The target is protein BTH_I0359 from Burkholderia thailandensis, with the sequence: MQMIYNSPNYCVVEFPPQDGHHAMNSGGYEIVDKNAQREIFIDGELAARFREHVKQLIQAEPSLDEVDEFLGQFDSLMTQPVVLH

The starting antibody Fv, numbered sequentially along each chain, is: VH: QVQLVQSGAEVKKPGASVKVSCKASGYTFTSYNINWMRQAPGQGLEWMGWISRLSGYTTYADKFQGRVTFTLDTSISTAYMELSRLRSDDTAVYYCARSEVVLGQLDYWGQGTLVTVSS VL: DVVMTQSPLSLPVTLGQPASISCRSSQSSGNSVLSSLLHWYLQKPGQSPQLLIYLVSNRASGVPDRFSGSGSGTDFTLKISRVEAEDVGVYYCMQTSQIPFTFGQGTKLEIK

Structure prediction before any mutation:
């Protein structure tokens, strides 16, 4: 796993795809809202859509505020408290 | 003040093509996708696909693959849907709507464009 | 494709009474995040659809709090605590967990 984004408000951790499995194992992402101390894990079709949009967003050379605004769409789905490892 | 304004009603013959426009204003294009839906008279809603403003990446519902094309003209903030080889059962109101790029909810819709296909 | 099944398809209601609309998905998403990609729209007579509820239970901007959504897994519900005349129209659920995105058949709410 690898942290791919870290701002004062959010971080994103990428998890590698599981070998040999069909569409449900395209890898995953953990998205953390640091202010709310909540997180979500996304995988499958949703992770694939997330990955494609992140590629497009990075090519536009966004500010931290623009990336945080994009990540904010997930706040209403975050029901799990942050788990420290 | 997000607005999606569509082109006017069209009457077409079978075998023709139609191109519907959807002009967007009041938001940053790179933050949202444009989706196309249709609604036959007295029927429910059907998702046709979406296009990403940033990359032009498109996804079409299988039913329309090969007959529909989504395009963008970023200089005038306008999305287009072109449907070819029209049939009478393509008679419908066609809607554009913007969505969150990952989660997909359709928060603002155009007013709709009636396309009538008659012989 | 995921089939979304609404019940009832026709819903006559007396003004001021509650209303409830069911939406059922033909496929389990396998986790709670994907099952949360369920949205509700209202199409008032002669108008475009408008977003009411997104991600199961979140009201869209300007939507009165008499509207609420709930559910999980494959079973989802839209409730109106007290129906008003402006609530007349066709209600659609929509899933965005899998492509193609799909709508329910619609529930026509009418004042009787």
């Amino acid at each position: 796993m690898q942290m791919i984004y870290n701002s004062p408000n959010y971080c994103v951790v990428e998890f590698p795809p599981q070998d040999g499995h069909h569409a449900m194992n395209s890898g995953g992402y953990e998205i953390v809202d640091k202010n709310a101390q909540r997180e979500i894990f996304i995988d499958g079709e949703l992770a694939a859509r997330f990955r494609e949009h992140v590629k497009q967003l990075i090519q536009a050379e966004p500010s931290l505020d623009e990336v945080d605004e994009f990540l904010g769409q997930f706040d209403s789905l975050m029901t799990q408290p942050v788990v420290l490892h | 003040q997000v607005q999606l304004v569509q082109s006017g009603a069209e009457v077409k013959k079978p075998g023709a093509s139609v191109k519907v426009s959807c002009k967007a204003s009041g938001y940053t294009f790179t933050s949202y996708n444009i989706n196309w839906m249709r609604q036959a008279p007295g029927q429910g809603l059907e998702w046709m696909g979406w296009i990403s403003r940033l990359s032009g990446y498109t996804t079409y519902a299988d039913k329309f693959q090969g007959r529909v094309t989504f395009t963008l003209d970023t200089s005038i903030s306008t999305a287009y849907m072109e449907l070819s080889r029209l049939r009478s059962d393509d008679t419908a109101v066609y809607y554009c709507a913007r969505s969150e790029v990952v989660l997909g909810q359709l928060d603002y819709w155009g007013q709709g464009t009636l396309v009538t296909v008659s012989s | 494709d995921v089939v979304m099944t609404q019940s009832p398809l026709s819903l006559p209601v007396t003004l001021g009474q509650p209303a409830s609309i069911s939406c059922r998905s033909s496929q389990s998403s396998g986790n709670s995040v994907l099952s949360s990609l369920l949205h509700w729209y209202l199409q008032k007579p002669g108008q475009s659809p408008q977003l009411l509820i997104y991600l199961v239970s979140n009201r869209a901007s300007g939507v009165p709090d008499r509207f609420s959504g709930s559910g999980s897994g494959t079973d989802f519900t839209l409730k109106i605590s007290r129906v008003e005349a402006e609530d007349v129209g066709v209600y659609y659920c929509m899933q965005t967990s899998q492509i193609p995105f799909t709508f329910g058949q619609g529930t026509k709410l009418e004042i009787k």

All structures and binding effects described here are computational predictions, not experimental measurements.

In the first step, variant VH W50Y/S52Q is predicted to preserve the affinity of the starting design, which remains the baseline. Within CDR-H2, VH W50 rests against target R49 and VH S52 hydrogen-bonds to target Q56. The tyrosine finds no lasting partner, the glutamine only grazes target H53 and Q56, and VL N31 loses its hydrogen bond to target D43. These contacts appear dispensable here.

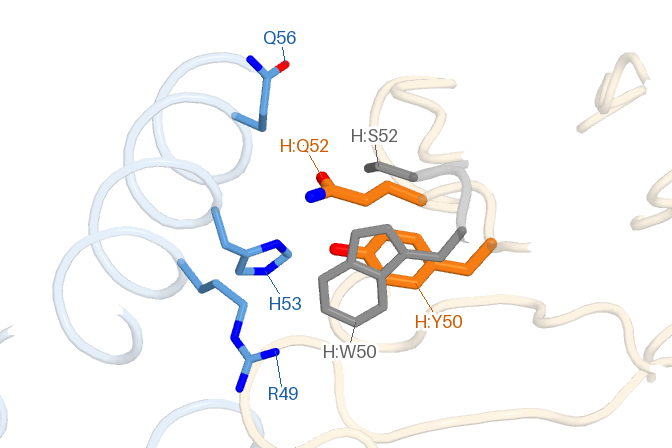
VH W50Y/S52Q is shown with old side chains in gray, new ones in orange, and target R49, H53 and Q56 in blue. Throughout, dashed lines are the polar contacts of just the one model drawn; a bond that most other predictions lack is treated as absent in the text.

Variant VH E100K behaves in the predictions as a binder equivalent to the baseline and is not retained. Glutamate and lysine both lie against target Q73 from this CDR-H3 position, suggesting that the contact depends little on charge.

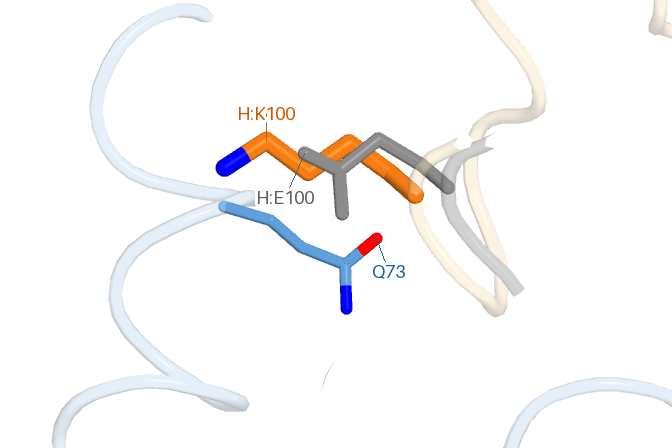
VH E100K is shown beside target Q73.

The predicted affinity conferred by VH S55G trails that of the baseline. The CDR-H2 serine touches target Q56 and hydrogen-bonds to it, whereas glycine does neither. VH R53 takes up contact with that glutamine and VH N33 bonds to target H53, but apparently neither compensates. Glycine may also loosen the loop.

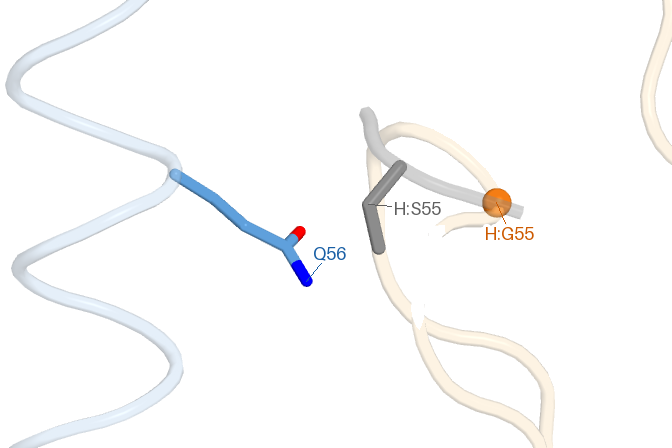
VH S55G is shown beside target Q56.

Binding to the target after VH V102F is predicted to be reduced. This CDR-H3 valine nestles among target L46, R49, F50, F70 and F74, and its backbone hydrogen-bonds to the arginine. The phenylalanine variant cannot be placed reliably, so its contacts are unknown, although the ring may be too bulky for this largely nonpolar site.

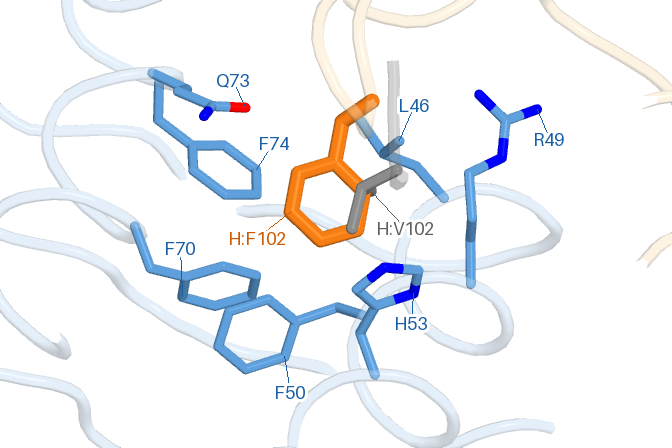
VH V102F is shown with target L46, R49, F50, H53, F70, Q73 and F74.

Our model estimates that VH L54N/V102Q greatly diminishes binding. In the baseline, VH L54 of CDR-H2 leans on target Q56 and L57, while VH V102 occupies its nonpolar site. With amides at both positions, no dependable bound arrangement emerges. Burying a polar glutamine would plausibly be costly, but the two replacements are not separated here.

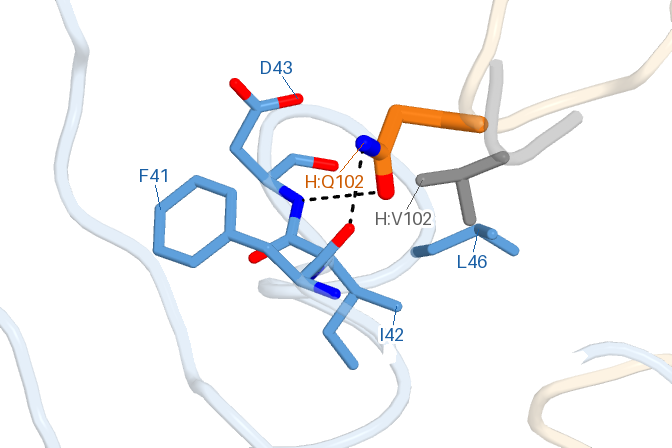
VH V102Q is shown near target F41, I42, D43 and L46, with the old binder superposed on the new pose.

VH S31N yields a binder predicted to grip the target more firmly, and it becomes the baseline. The CDR-H1 serine has no persistent target contact. Asparagine hydrogen-bonds to target H53 and the backbone of target E66, and also lies against target F70. Its longer side chain, able to both donate and accept hydrogen bonds, seems to reach helical positions that serine cannot.

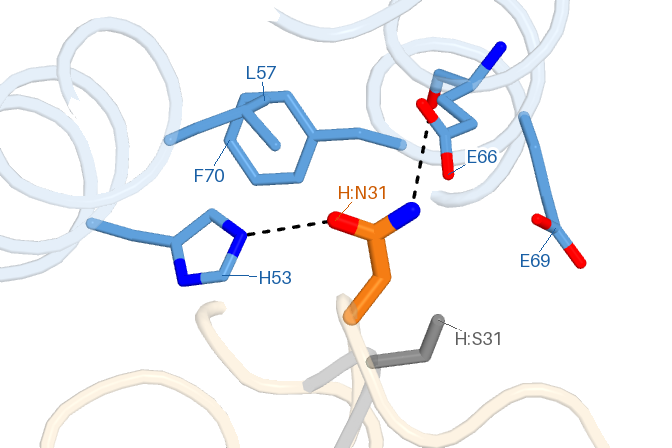
VH S31N is shown with target H53, L57, E66, E69 and F70.

Variant VH T30K is classed by the model as affinity-preserving and is not carried forward. The CDR-H1 threonine only brushes target H53, L57 and E66. Lysine lies along the latter two, forms a salt bridge with the glutamate and bonds through its backbone to the histidine, while VH V102 loses contact with target L46. The cost of ordering and desolvating a lysine may cancel the benefit of its contacts.

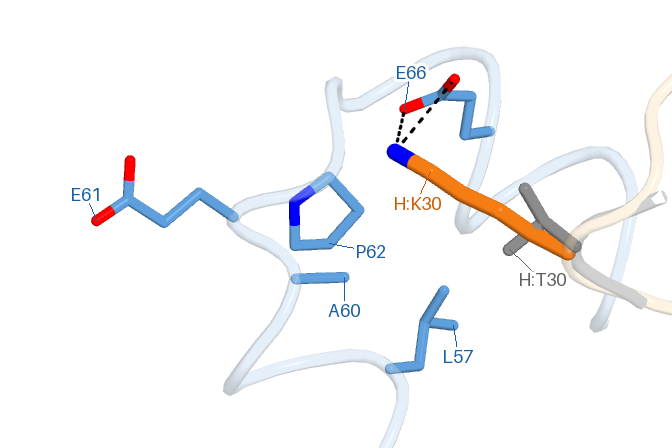
VH T30K is shown with target L57, A60, E61, P62 and E66.

Variant VH V101Y/VL N31L behaves in the predictions as a severely compromised binder. The CDR-H3 tyrosine keeps the valine's contacts with target H53 and F70 and adds backbone hydrogen bonds to target H53 and Q73. In CDR-L1, leucine meets target H22 and D43, where asparagine only skims the aspartate. However, VH N31 lets go of target H53 and F70, and VH L54 of target Q56. Crowding by the ring or a nonpolar group beside an aspartate could each contribute.

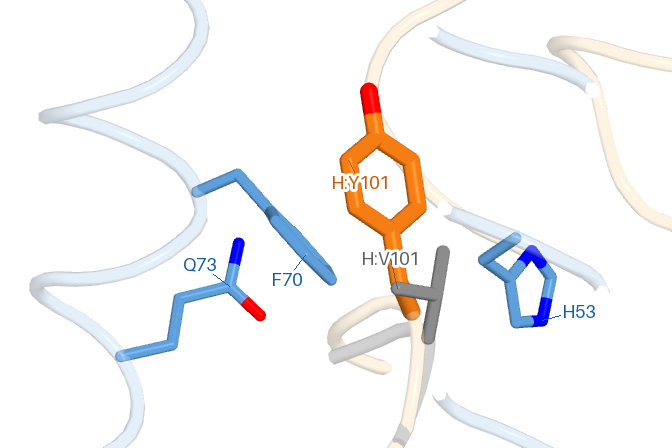
VH V101Y is shown with target H53, F70 and Q73.

The computed affinity conferred by VL T96Y falls far below that of the baseline. This CDR-L3 position retains its backbone hydrogen bond to target R49, and the tyrosine now presses against that arginine too, while VH V102 loses target L46. The added bulk may disturb the seating of CDR-H3, which shares the arginine.

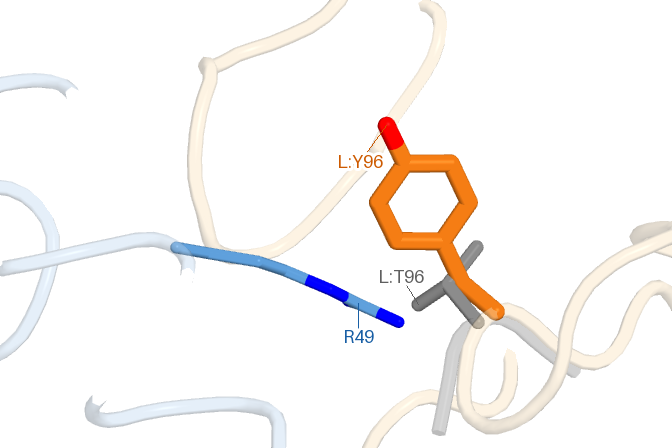
VL T96Y is shown beside target R49.

Binding after VH V101G is predicted to be weaker. Glycine gives up the valine's contacts with target H53 and F70, and the antibody docks differently. The missing side chain and a more flexible CDR-H3 are both plausible causes.

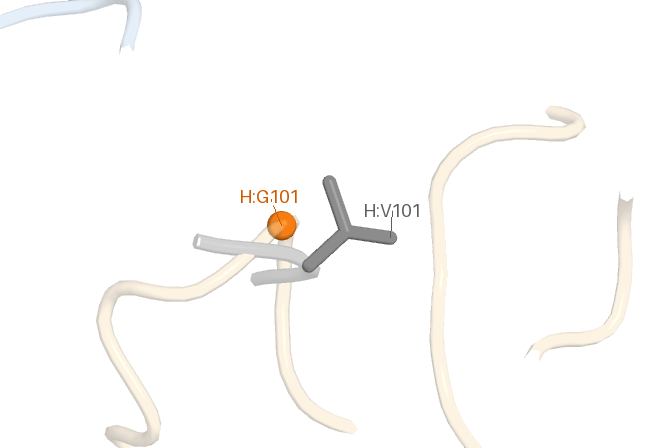
VH V101G is shown with the old binder superposed on the new pose and no target residue near enough to draw.

Our model estimates that VL T96Q sharply diminishes binding. The backbone bond to target R49 again survives, but VH V102 parts from target L46 and F50. Since both an aromatic and an amide side chain fare badly here, the compact, branched shape of threonine may be what supports the neighbouring packing.

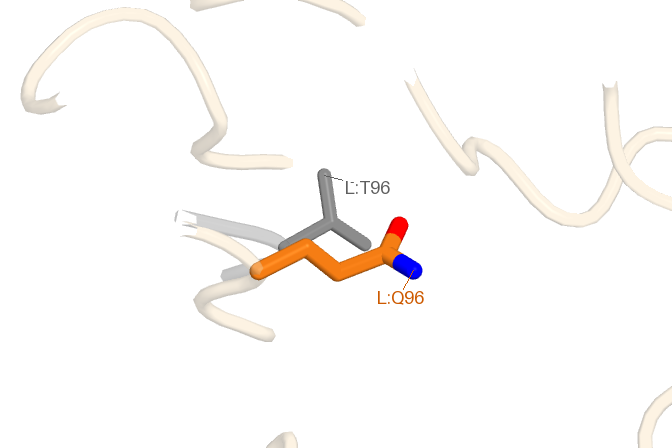
VL T96Q is shown with no target residue near enough to draw.

VH V102F, now made on the baseline carrying VH S31N, yields a binder predicted to grip far less firmly. Phenylalanine keeps most of the valine's partners but loses both packing and a backbone bond with target Q73. VH N31 shifts from target H53 and F70 toward E69 and Q73, and VH L54 leaves target Q56. The site seems to admit the ring only at the expense of the surrounding fit.

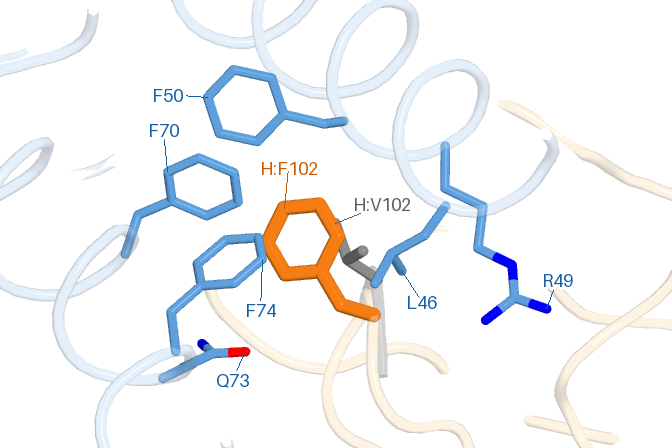
VH V102F is shown among target L46, R49, F50, F70, Q73 and F74.

Variant VL S36V is predicted to be affinity-lowering. The CDR-L1 serine scarcely reaches target L77, whereas valine settles against it. Meanwhile VH N31 loses target H53 and F70, and VH L54 loses target L57. A sensible local hydrophobic match may thus shift the Fv enough to cost more elsewhere.

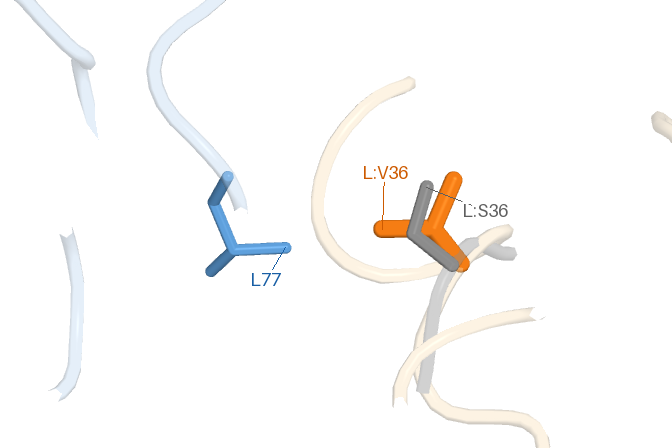
VL S36V is shown beside target L77.

Variant VH V102Q/VL S36I behaves in the model as a heavily impaired binder. It replaces both the enclosed CDR-H3 valine and the serine near target L77, and the resulting complex is too uncertain for contacts to be assigned. Both variants containing VH V102Q fare very poorly, consistent with a need for a nonpolar residue, though neither isolates that replacement.

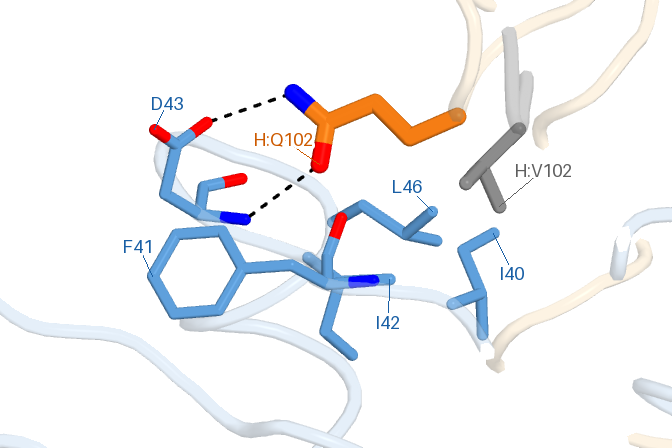
VH V102Q is shown near target I40, F41, I42, D43 and L46, with the old binder superposed on the new pose.

The predicted affinity conferred by VH Y57S/V101P exceeds that of the baseline, and both replacements are carried forward. In CDR-H2, serine gives up the tyrosine's glancing contact with target E52. In CDR-H3, proline stays against target H53 but leaves F70. VL N58 gains a hydrogen bond to target S76, while VH N31 loses target H53 and F70. These contacts do not readily explain the gain. Proline may stiffen the loop in a useful shape, but neither replacement can be credited alone.

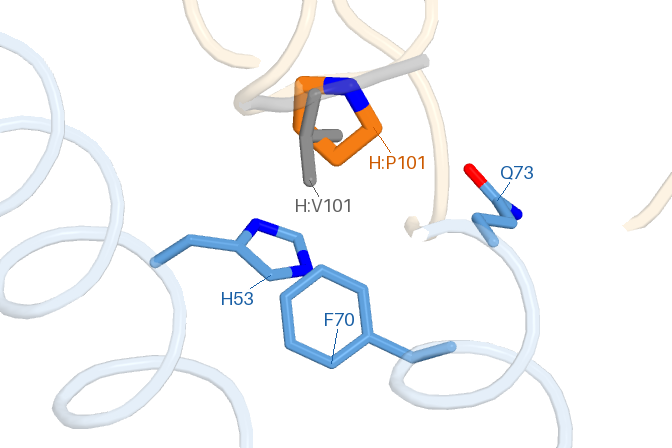
VH V101P is shown with target H53, F70 and Q73.

Binding after VH L54Y is predicted to be essentially unchanged, so the baseline stands. Tyrosine keeps the leucine's contacts with target Q56 and L57 and extends to H53. This may be offset as VH L103 slips off target Q73 and VL N58 loses its bond to target S76.

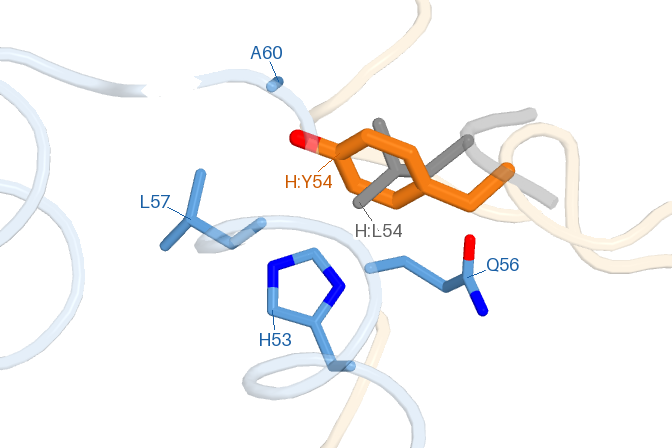
VH L54Y is shown with target H53, Q56, L57 and A60.

Our model estimates that VL L34F/L55A greatly weakens binding. Phenylalanine in CDR-L1 still meets target L46, but alanine in CDR-L2 hardly reaches target L77, which the leucine covers. VH contacts also rearrange, with VH W50 losing target R49 and VH L54 losing target L57. Added bulk at one site, lost nonpolar cover at the other, or both could be responsible.

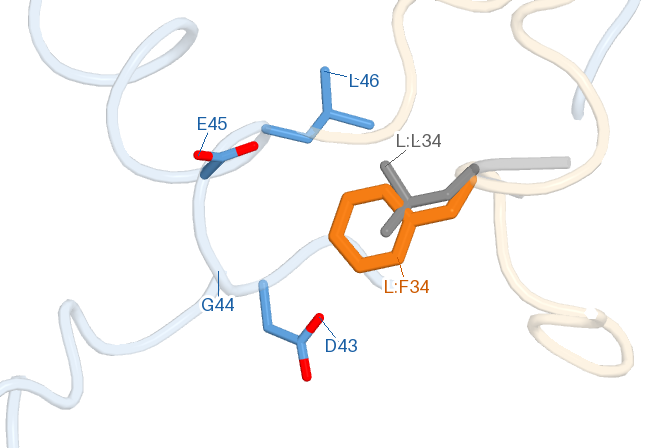
VL L34F is shown with target D43, G44, E45 and L46.

VH L54D yields a binder expected to grip about as firmly as the baseline, and it is not retained. Aspartate abandons target L57 and only brushes Q56. New hydrogen bonds from VH N31 and VH Y32 to target E69, and from VH S52 to target H53, may compensate. Together with the tyrosine variant, this suggests a permissive position.

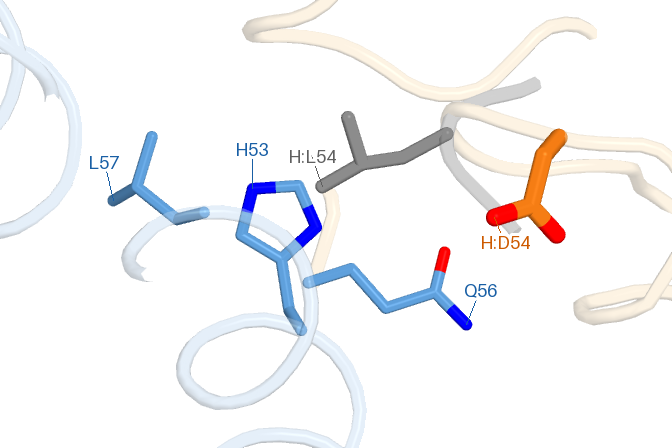
VH L54D is shown with target H53, Q56 and L57.

Variant VH F29S is predicted to be affinity-enhancing and becomes the baseline. The CDR-H1 phenylalanine makes no sustained target contact, whereas serine hydrogen-bonds to target E69. VH N31 also bonds to that glutamate and regains its bonds to target H53 and the E66 backbone, although VL N58 loses target S76. Removing the large ring may let CDR-H1 settle against this polar helical surface.

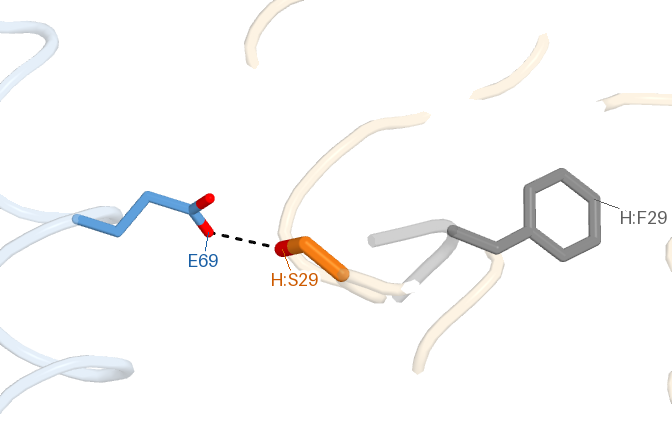
VH F29S is shown beside target E69, with the old binder superposed on the new pose.

The best design overall carries VH F29S/S31N/Y57S/V101P and is predicted to bind far better than the starting design, through a confidently modelled interface. Its sequence is: VH: QVQLVQSGAEVKKPGASVKVSCKASGYTSTNYNINWMRQAPGQGLEWMGWISRLSGSTTYADKFQGRVTFTLDTSISTAYMELSRLRSDDTAVYYCARSEPVLGQLDYWGQGTLVTVSS VL: DVVMTQSPLSLPVTLGQPASISCRSSQSSGNSVLSSLLHWYLQKPGQSPQLLIYLVSNRASGVPDRFSGSGSGTDFTLKISRVEAEDVGVYYCMQTSQIPFTFGQGTKLEIK

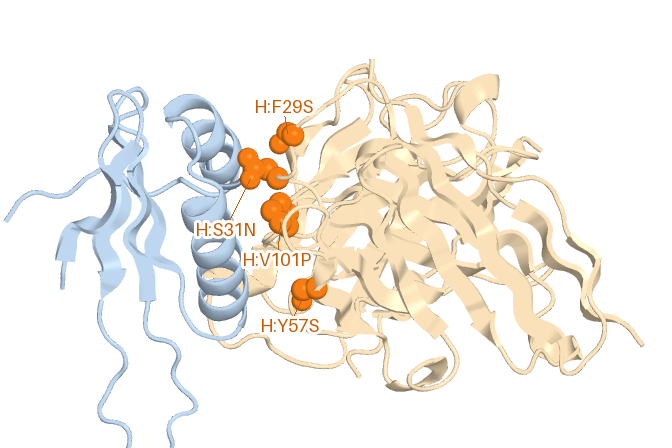
The whole final complex is shown with the target in pale blue, the binder in pale orange and the side chains that differ from the start as orange spheres.

For this target, the predictions favor a compact, nonpolar CDR-H3 core. VH V102 and VH L103 together cover the helical patch of target L46, F50, F70, F74 and L77, while their backbones bond to target R49 and Q73. Valine or proline suits VH position 101, beside target H53 and F70. Aliphatic VL residues flank this core, with VL V33 on target I40, VL L34 and L37 on target L46, and VL L55 on target L77. VL T96 bonds through its backbone to target R49. The clearest predicted gains come from small hydrogen-bonding residues in CDR-H1, namely VH S29 and N31 facing target H53, E66 and E69. Serine is also favored over glycine at VH position 55, next to target Q56, whereas VH positions 30, 54 and 100 tolerate quite different chemistry.

The predictions disfavor phenylalanine at VH position 102, and probably glutamine too, along with glycine at VH position 101 and larger side chains at VL positions 36 and 96. An added local contact tends to be a poor trade when it unsettles the fit of the surrounding loops.